Biochemist: The target is Replication factor A protein 3: MSDHQTPRVNASYVSNFTGQNVRIAGKVLQIHGNSATIDAQGTVAIQLDAGTHIKTVGNVVEVIGKVNGDQSIKELFSSDFGPNVELSAIEAVVQATHTYRELFYDAKQ

The starting nanobody, numbered sequentially along its chain, is: QVQLVESGGGSVQAGGSLRLSCAASGSTSNILKMGWYRQAPGKQRELVAAINYRGSTVYADFVKGRFTISRDNAKNTVYLQMNSLKPEDTAVYYCKANSLVAPDSADIEIYWGQGTQVTVSS

Modelled complex:
Amino acid sequence: MSDHQTPRVNASYVSNFTGQNVRIAGKVLQIHGNSATIDAQGTVAIQLDAGTHIKTVGNVVEVIGKVNGDQSIKELFSSDFGPNVELSAIEAVVQATHTYRELFYDAKQ
Amino acid sequence: QVQLVESGGGSVQAGGSLRLSCAASGSTSNILKMGWYRQAPGKQRELVAAINYRGSTVYADFVKGRFTISRDNAKNTVYLQMNSLKPEDTAVYYCKANSLVAPDSADIEIYWGQGTQVTVSS
């Protein structure tokens, strides 16, 4: 069932998933027209959907979207969690997810 | 799987009101967002309003202030209250749901209803 799990990523992992859906959380840095940038341990550009919930600079958002060839993300879904979210907890989940996948792969040898 | 059934469309005179309903059934616990889109003859389908699972709402600029989206969680139903209707609002209105494939997935499935006609005469 889970062999197609879409990863939670930060900016460091986005390029590994070109053409695939990812889940990413970060603090909104700028919003310009139909695009935004977020800080997810590095800057990631988001191509906003017309129904985007990314509306407030400084708030923490989560985005599910498809990674483009230029490493921007085309938004499929967004949610706004407000300004009082601990990003270190989100980043700890990201790191554990990628570390766990590597250990799991090696253990199946 | 999610099924979406719209109701509440019809004909009204300009200035009138309609309330659209979209009932979701099936695997509704994975729905992240529901919304309303419309398509007038000769135009592309366009966002009207959406509400996500946290209750945050968005509206297209052309309908803001006249329409209100809301959700009844007990009934898995979203509503679009349309007030001060204009002939330009004449269109087929579609319900859309964005649902996760699985609770821990980033894969999204999109579901559409069959649409309901709204006709506003001058």
């Amino acid at each position: 069932m889970s062999d197609h799990q879409t990863p939670r990523v930060n900016a460091s992992y986005v390029s590994n998933f070109t053409g695939q859906n990812v889940r990413i959380a970060g603090k909104v840095l700028q919003i310009h027209g139909n695009s935004a940038t977020i800080d997810a341990q590095g800057t990631v550009a988001i191509q906003l959907d017309a129904g985007t919930h990314i509306k407030t600079v400084g708030n923490v958002v989560e985005v599910i979207g498809k990674v483009n060839g230029d490493q921007s993300i085309k938004e499929l879904f967004s949610s706004d969690f407000g300004p009082n979210v601990e990003l270190s907890a989100i980043e700890a989940v990201v790191q554990a997810t990628h570390t766990y996948r590597e250990l799991f792969y090696d253990a199946k040898q | 799987q999610v099924q979406l059934v719209e109701s509440g469309g019809g004909s009204v005179q300009a200035g009138g009101s309609l309330r659209l309903s979209c009932a979701a059934s099936g695997s509704t616990s994975n729905i992240l967002k529901m919304g309303w889109y419309r398509q007038a003859p000769g135009k592309q389908r366009e966002l009207v309003a959406a509400i996500n699972y946290r209750g945050s709402t968005v509206y297209a600029d052309f309908v803001k202030g006249r329409f209100t989206i809301s959700r009844d969680n007990a009934k898995n139903t979203v509503y679009l209250q349309m007030n001060s209707l204009k002939p330009e609002d004449t269109a087929v209105y579609y319900c859309k749901a964005n649902s996760l494939v699985a609770p821990d997935s980033a894969d999204i499935e999109i579901y559409w209803g069959q649409g309901t006609q709204v006709t506003v005469s001058s």

Structural biologist: All structures and binding outcomes here are computed predictions, with no assay behind them.

Biochemist: What does p.Arg54Leu do to the starting design, our reference?

Structural biologist: Arg54, in the binder's CDR2, rests against target Phe81. The mutant scores below the reference. It has no reliable pose, so its contacts are unknown, but arginine's reach or charge may matter beyond simple hydrophobic contact.

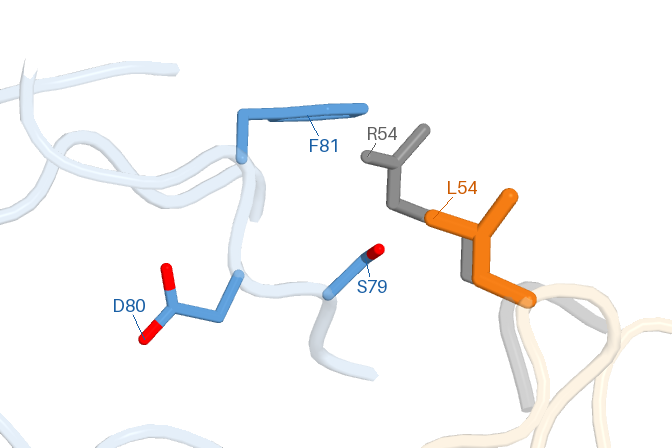
The p.Arg54Leu replacement overlaid on the reference pose near Ser79, Asp80 and Phe81, with the old side chain gray, the new one orange and target residues blue. Each close-up shows one of several predicted models, with close polar atoms joined by dashes; a bond that most other predictions lack is treated as absent in the text.

Biochemist: And p.Leu32Tyr, in CDR1?

Structural biologist: Leu32 lies against the target's Phe77. With tyrosine, predicted binding is reduced, and the complex becomes too uncertain to read. A large ring with a polar tip may fit poorly beside that phenylalanine.

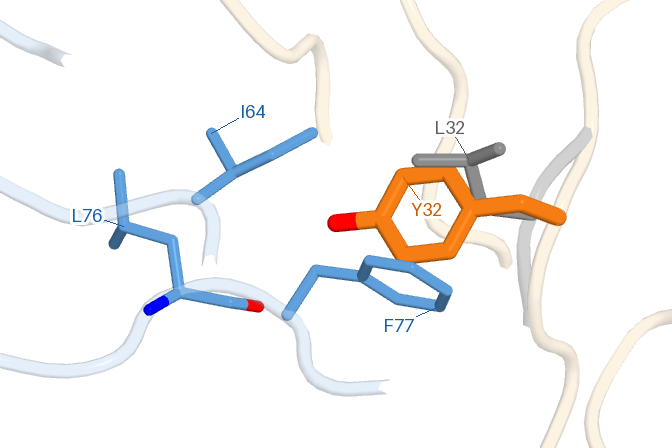
The p.Leu32Tyr replacement overlaid on the reference pose, with target Ile64, Leu76 and Phe77.

Biochemist: What about p.Leu32Ile at the same position?

Structural biologist: This replaces the same leucine next to target Phe77. The mutant is predicted to bind better and becomes the reference. Ile32 keeps the contact and binder Asn52 now meets Phe77 too, although binder Lys33 loses its salt bridge to target Asp49. A compact, beta-branched side chain may let the loops settle better around the ring.

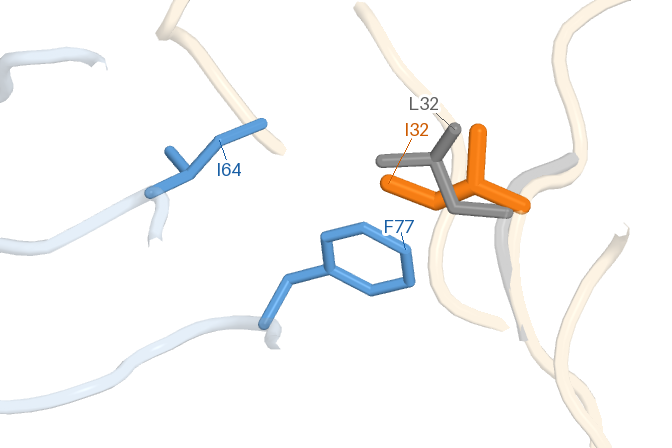
The p.Leu32Ile replacement beside target Ile64 and Phe77.

Biochemist: How does p.Asn98Lys fare in CDR3?

Structural biologist: Asn98 hydrogen-bonds to the backbone of target Leu76. The modelled interaction gets stronger, so the lysine joins Ile32 in the reference. Lys98 preserves that bond, while binder Lys33 gains packing and a hydrogen bond with target His53, and binder Asn52 bonds to the backbone of target Ser78. The benefit may come from this adjustment of the neighbouring loops.

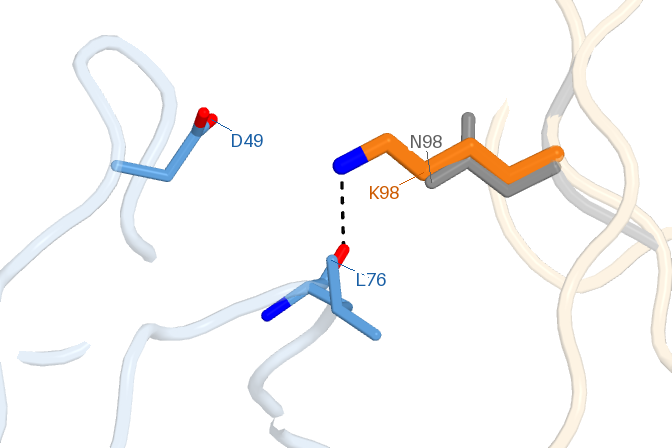
The p.Asn98Lys replacement with target Asp49 and Leu76.

Biochemist: Further along CDR3, what happens with p.Ser105Arg?

Structural biologist: Ser105 makes a backbone hydrogen bond with target Arg23. This mutant scores far below the reference, and no dependable binding arrangement emerges. Arginine may be too long here, and a positive charge near Arg23 could also be unfavorable.

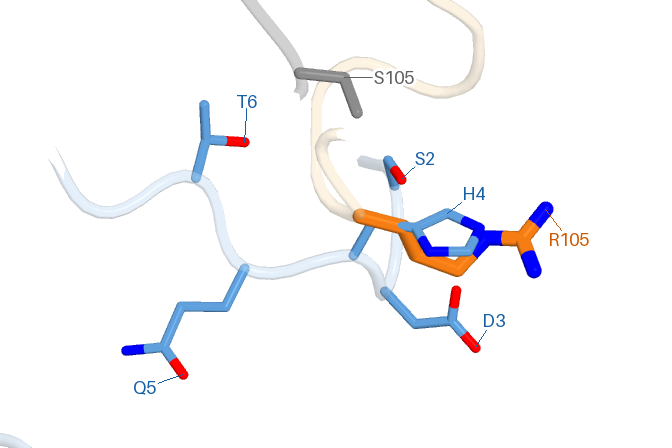
The p.Ser105Arg replacement overlaid on the reference pose, with target Ser2 through Thr6.

Biochemist: And its neighbour, with p.Ala106Ile?

Structural biologist: Ala106 sits against target Asn21 and Val22 and shares a backbone hydrogen bond with Asn21. Predicted binding is greatly reduced. The placement is uncertain, but a residue this close to the target's strand probably has little room beyond a methyl group.

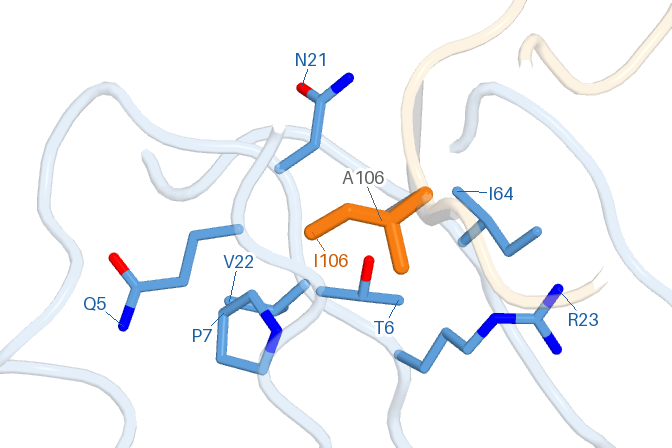
The p.Ala106Ile replacement overlaid on the reference pose, with target residues including Thr6, Asn21, Val22 and Ile64.

Biochemist: What does p.Tyr53Leu do in CDR2?

Structural biologist: Tyr53 is another binder residue touching target Phe77. With leucine, the modelled interaction gets much weaker and no convincing pose remains. Leucine is hydrophobic too, so I infer that the broad aromatic face, or perhaps the hydroxyl, matters.

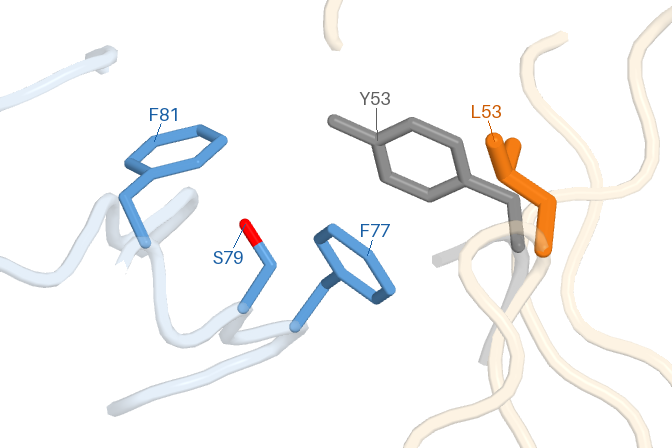
The p.Tyr53Leu replacement overlaid on the reference pose, with target Phe77, Ser79 and Phe81.

Biochemist: How about p.Ser56Ile in the same loop?

Structural biologist: Ser56 both touches and hydrogen-bonds to target His53. The mutant is predicted to bind far worse, and its contacts cannot be trusted. Isoleucine removes the hydroxyl and adds bulk, either of which could disturb the pairing with histidine.

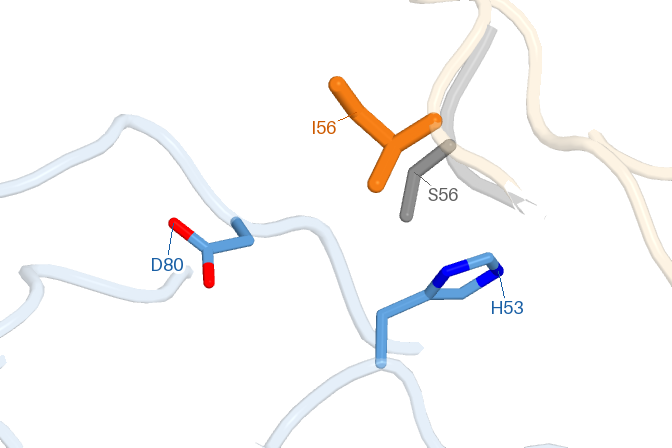
The p.Ser56Ile replacement with target His53 and Asp80.

Biochemist: Back in CDR3, what comes of p.Ser105Trp?

Structural biologist: This again replaces the serine with the backbone bond to target Arg23. Tryptophan scores well below the reference, a large drop that leaves the pose unresolved. Since a neutral ring does as poorly as arginine, size is a likelier shared problem than charge.

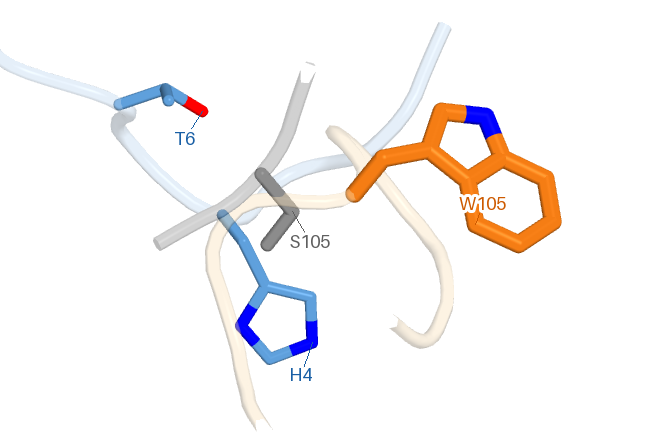
The p.Ser105Trp replacement overlaid on the reference pose, with target His4 and Thr6.

Biochemist: What is the effect of p.Pro103Glu?

Structural biologist: Pro103, in CDR3, only grazes target Arg23. Predicted binding is essentially unchanged, and the reference keeps proline. Glu103 finds no lasting partner, and binder Lys33 stops packing against target His53. The position seems peripheral, and an acid near Arg23 does not guarantee a salt bridge.

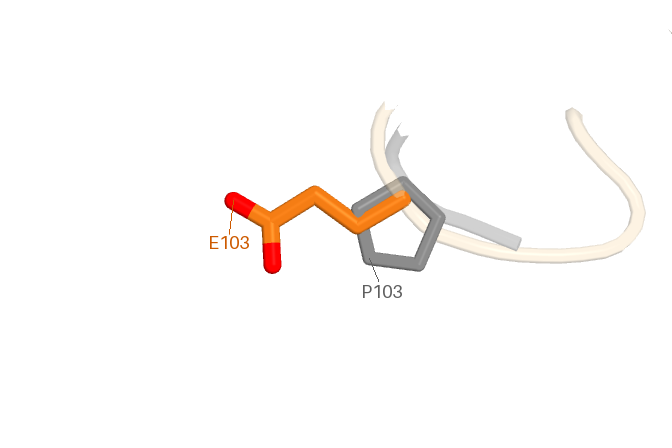
The p.Pro103Glu replacement, with no target residue close enough to be drawn.

Biochemist: And p.Asn52Leu, in CDR2?

Structural biologist: Asn52 contacts target His53 and Phe77 and hydrogen-bonds to the Ser78 backbone. The mutant is predicted to bind much worse, with no settled position on the target. Leucine is similar in size but cannot hydrogen-bond through its side chain, so the amide's polarity or flat shape probably matters.

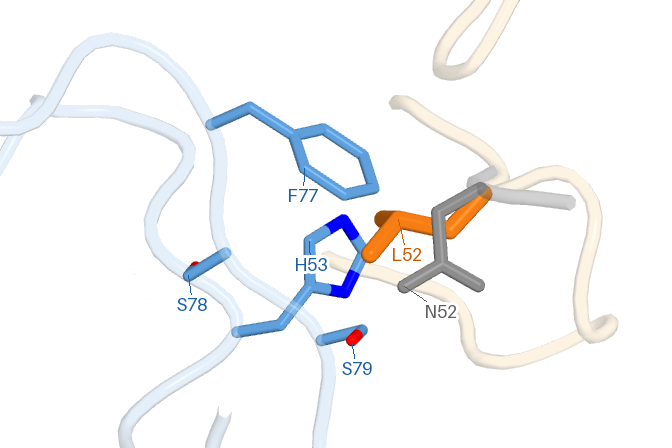
The p.Asn52Leu replacement overlaid on the reference pose, with target His53, Phe77, Ser78 and Ser79.

Biochemist: What happens with p.Leu100Phe?

Structural biologist: Leu100, in CDR3, brushes lightly against target Arg23 and Ile64. Predicted binding is sharply reduced, and the pose becomes unreliable. Such faint contacts don't explain the loss, though the ring might alter the loop's shape.

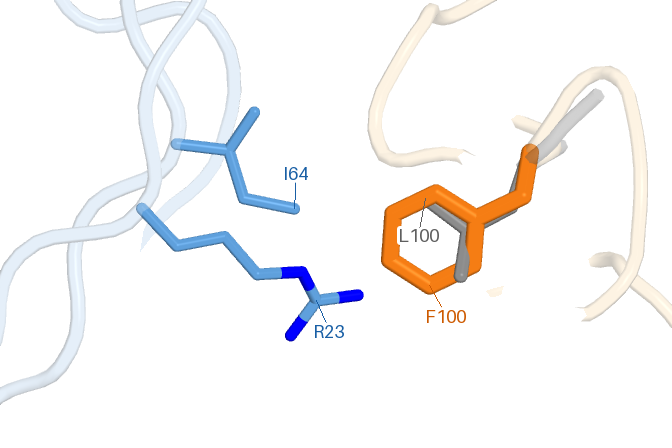
The p.Leu100Phe replacement overlaid on the reference pose, with target Arg23 and Ile64.

Biochemist: How does p.Asp104Thr compare?

Structural biologist: Asp104, also in CDR3, has a backbone hydrogen bond with target Thr6. The modelled interaction gets far weaker, leaving no trustworthy complex. A backbone bond need not depend on the side chain, so the cause is unclear. Threonine may bend the loop differently, or the negative charge may suit the nearby target arginines.

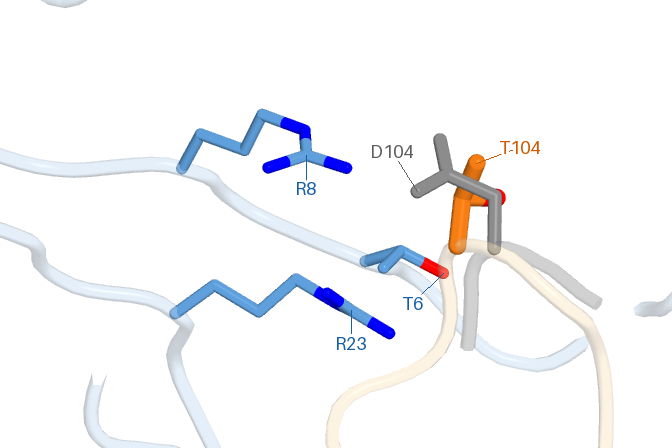
The p.Asp104Thr replacement overlaid on the reference pose, with target Thr6, Arg8 and Arg23.

Biochemist: In CDR1, what about p.Lys33Gln?

Structural biologist: Lys33 hydrogen-bonds to target His53 and the Gly51 backbone, and leans on His53 and Phe77. Predicted binding is improved, and glutamine is carried forward with Ile32 and Lys98. Gln33 retains the hydrogen bonds and the Phe77 contact, though not the His53 packing.

Binder Lys98 now forms a salt bridge with target Asp49. The binder's Leu47 and Val58 gain contact with target Ala50 and Lys55, respectively, while its Asn52 loses the Ser78 bond. A neutral amide may supply the polar contacts without putting another positive charge near Lys98.

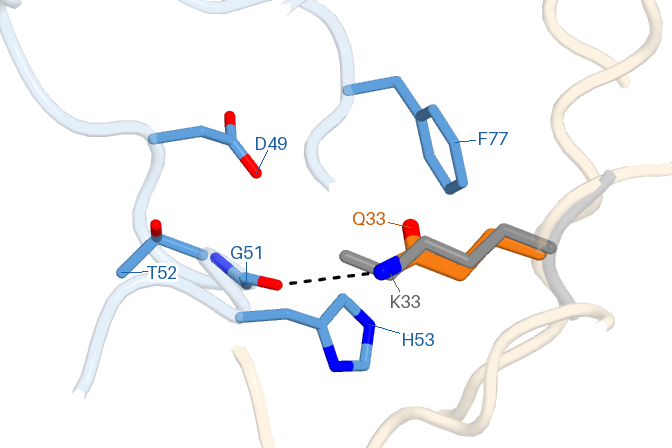
The p.Lys33Gln replacement with target Asp49, Gly51, Thr52, His53 and Phe77.

Biochemist: What does p.Ser105Thr give?

Structural biologist: Ser105 still has its backbone bond to target Arg23. The mutant scores about level with the reference, so serine stays. Thr105 maintains the bond, although binder Asp107 loses its hydrogen bond to target Asn21. Alongside arginine and tryptophan, this suggests room for an extra methyl but not for a large side chain.

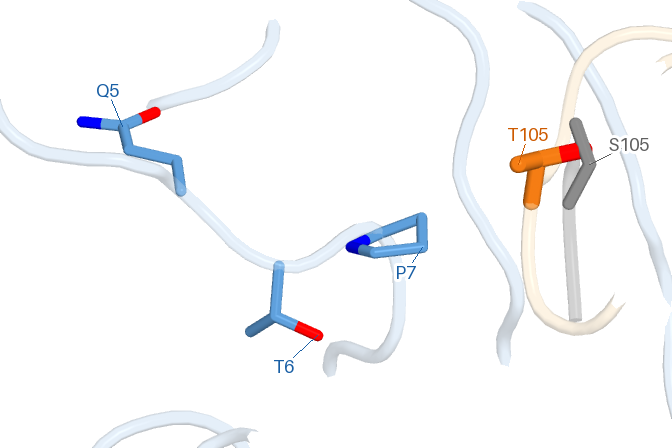
The p.Ser105Thr replacement with target Gln5, Thr6 and Pro7.

Biochemist: And p.Lys98Tyr?

Structural biologist: Lys98 holds the salt bridge to target Asp49 and the hydrogen bond to the Leu76 backbone. With tyrosine, the modelled interaction gets weaker. Tyr98 makes neither and only skims Leu76. The binder also loses its Gln33 bond to Gly51, Val58 contact with Lys55 and Asp107 bond to Asn21.

New backbone bonds, from binder Asn52 to target Ser78 and binder Pro103 to target Arg23, apparently don't compensate. The site seems to prefer a flexible, positively charged donor to a rigid ring.

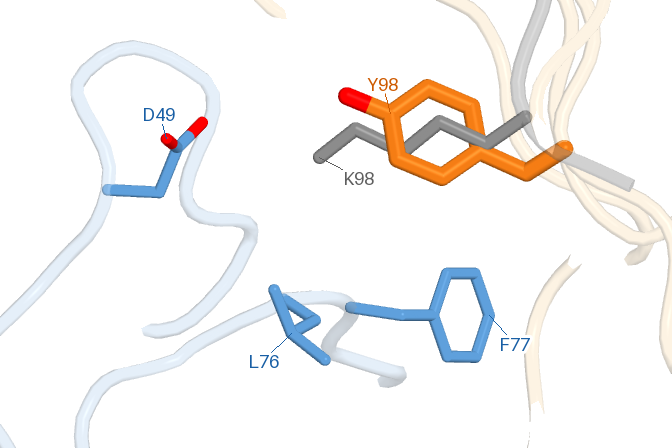
The p.Lys98Tyr replacement with target Asp49, Leu76 and Phe77.

Biochemist: How does p.Asp107Pro turn out?

Structural biologist: Asp107, in CDR3, hydrogen-bonds to target Asn21. The mutant scores below the reference. Pro107 makes only glancing contact with target Thr6 and Asn21, and binder Ser105 loses its backbone bond to Arg23. Proline removes the carboxylate and restricts the backbone, which may pull this stretch out of alignment.

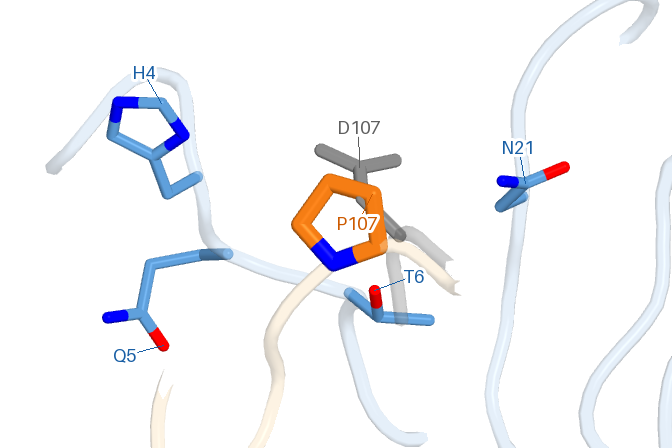
The p.Asp107Pro replacement with target His4, Gln5, Thr6 and Asn21.

Biochemist: Which design comes out best overall?

Structural biologist: The one carrying p.Leu32Ile + p.Asn98Lys + p.Lys33Gln. It is predicted to bind far better than the starting nanobody, although confidence in its interface is only moderate.

Its sequence is: QVQLVESGGGSVQAGGSLRLSCAASGSTSNIIQMGWYRQAPGKQRELVAAINYRGSTVYADFVKGRFTISRDNAKNTVYLQMNSLKPEDTAVYYCKAKSLVAPDSADIEIYWGQGTQVTVSS

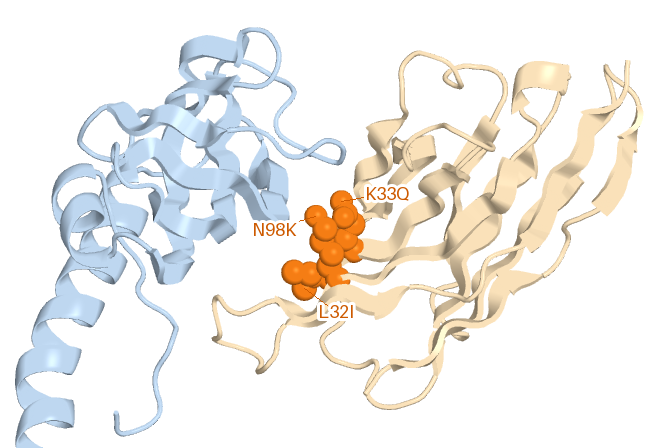
The whole final complex, with the target pale blue, the binder pale orange and side chains that differ from the start as orange spheres.

Biochemist: So what does this target want from a binder?

Structural biologist: The predictions favor close packing around target Phe77, from a compact aliphatic Ile32 and an aromatic Tyr53, with Arg54 reaching target Phe81 and the Asp80 backbone. Around target His53 they favor neutral polar side chains: the binder's Gln33, Asn52 and Ser56. Lys98 supplies a positive charge for target Asp49 and a donor for the Leu76 backbone.

In CDR3, they favor serine or threonine at 105, alanine at 106 and aspartate at 107, preserving hydrogen bonds with target Arg23 and Asn21. Binder Leu47, Val58 and Ile108 add hydrophobic contact, though no mutant tests them.

The predictions argue against bulk at binder positions 105 and 106, aromatic rings at 32, 98 and 100, aliphatic replacements at 52, 53, 54 and 56, threonine at 104 and proline at 107. Overall, they favor matching shape and polar partners over simply adding hydrophobic surface.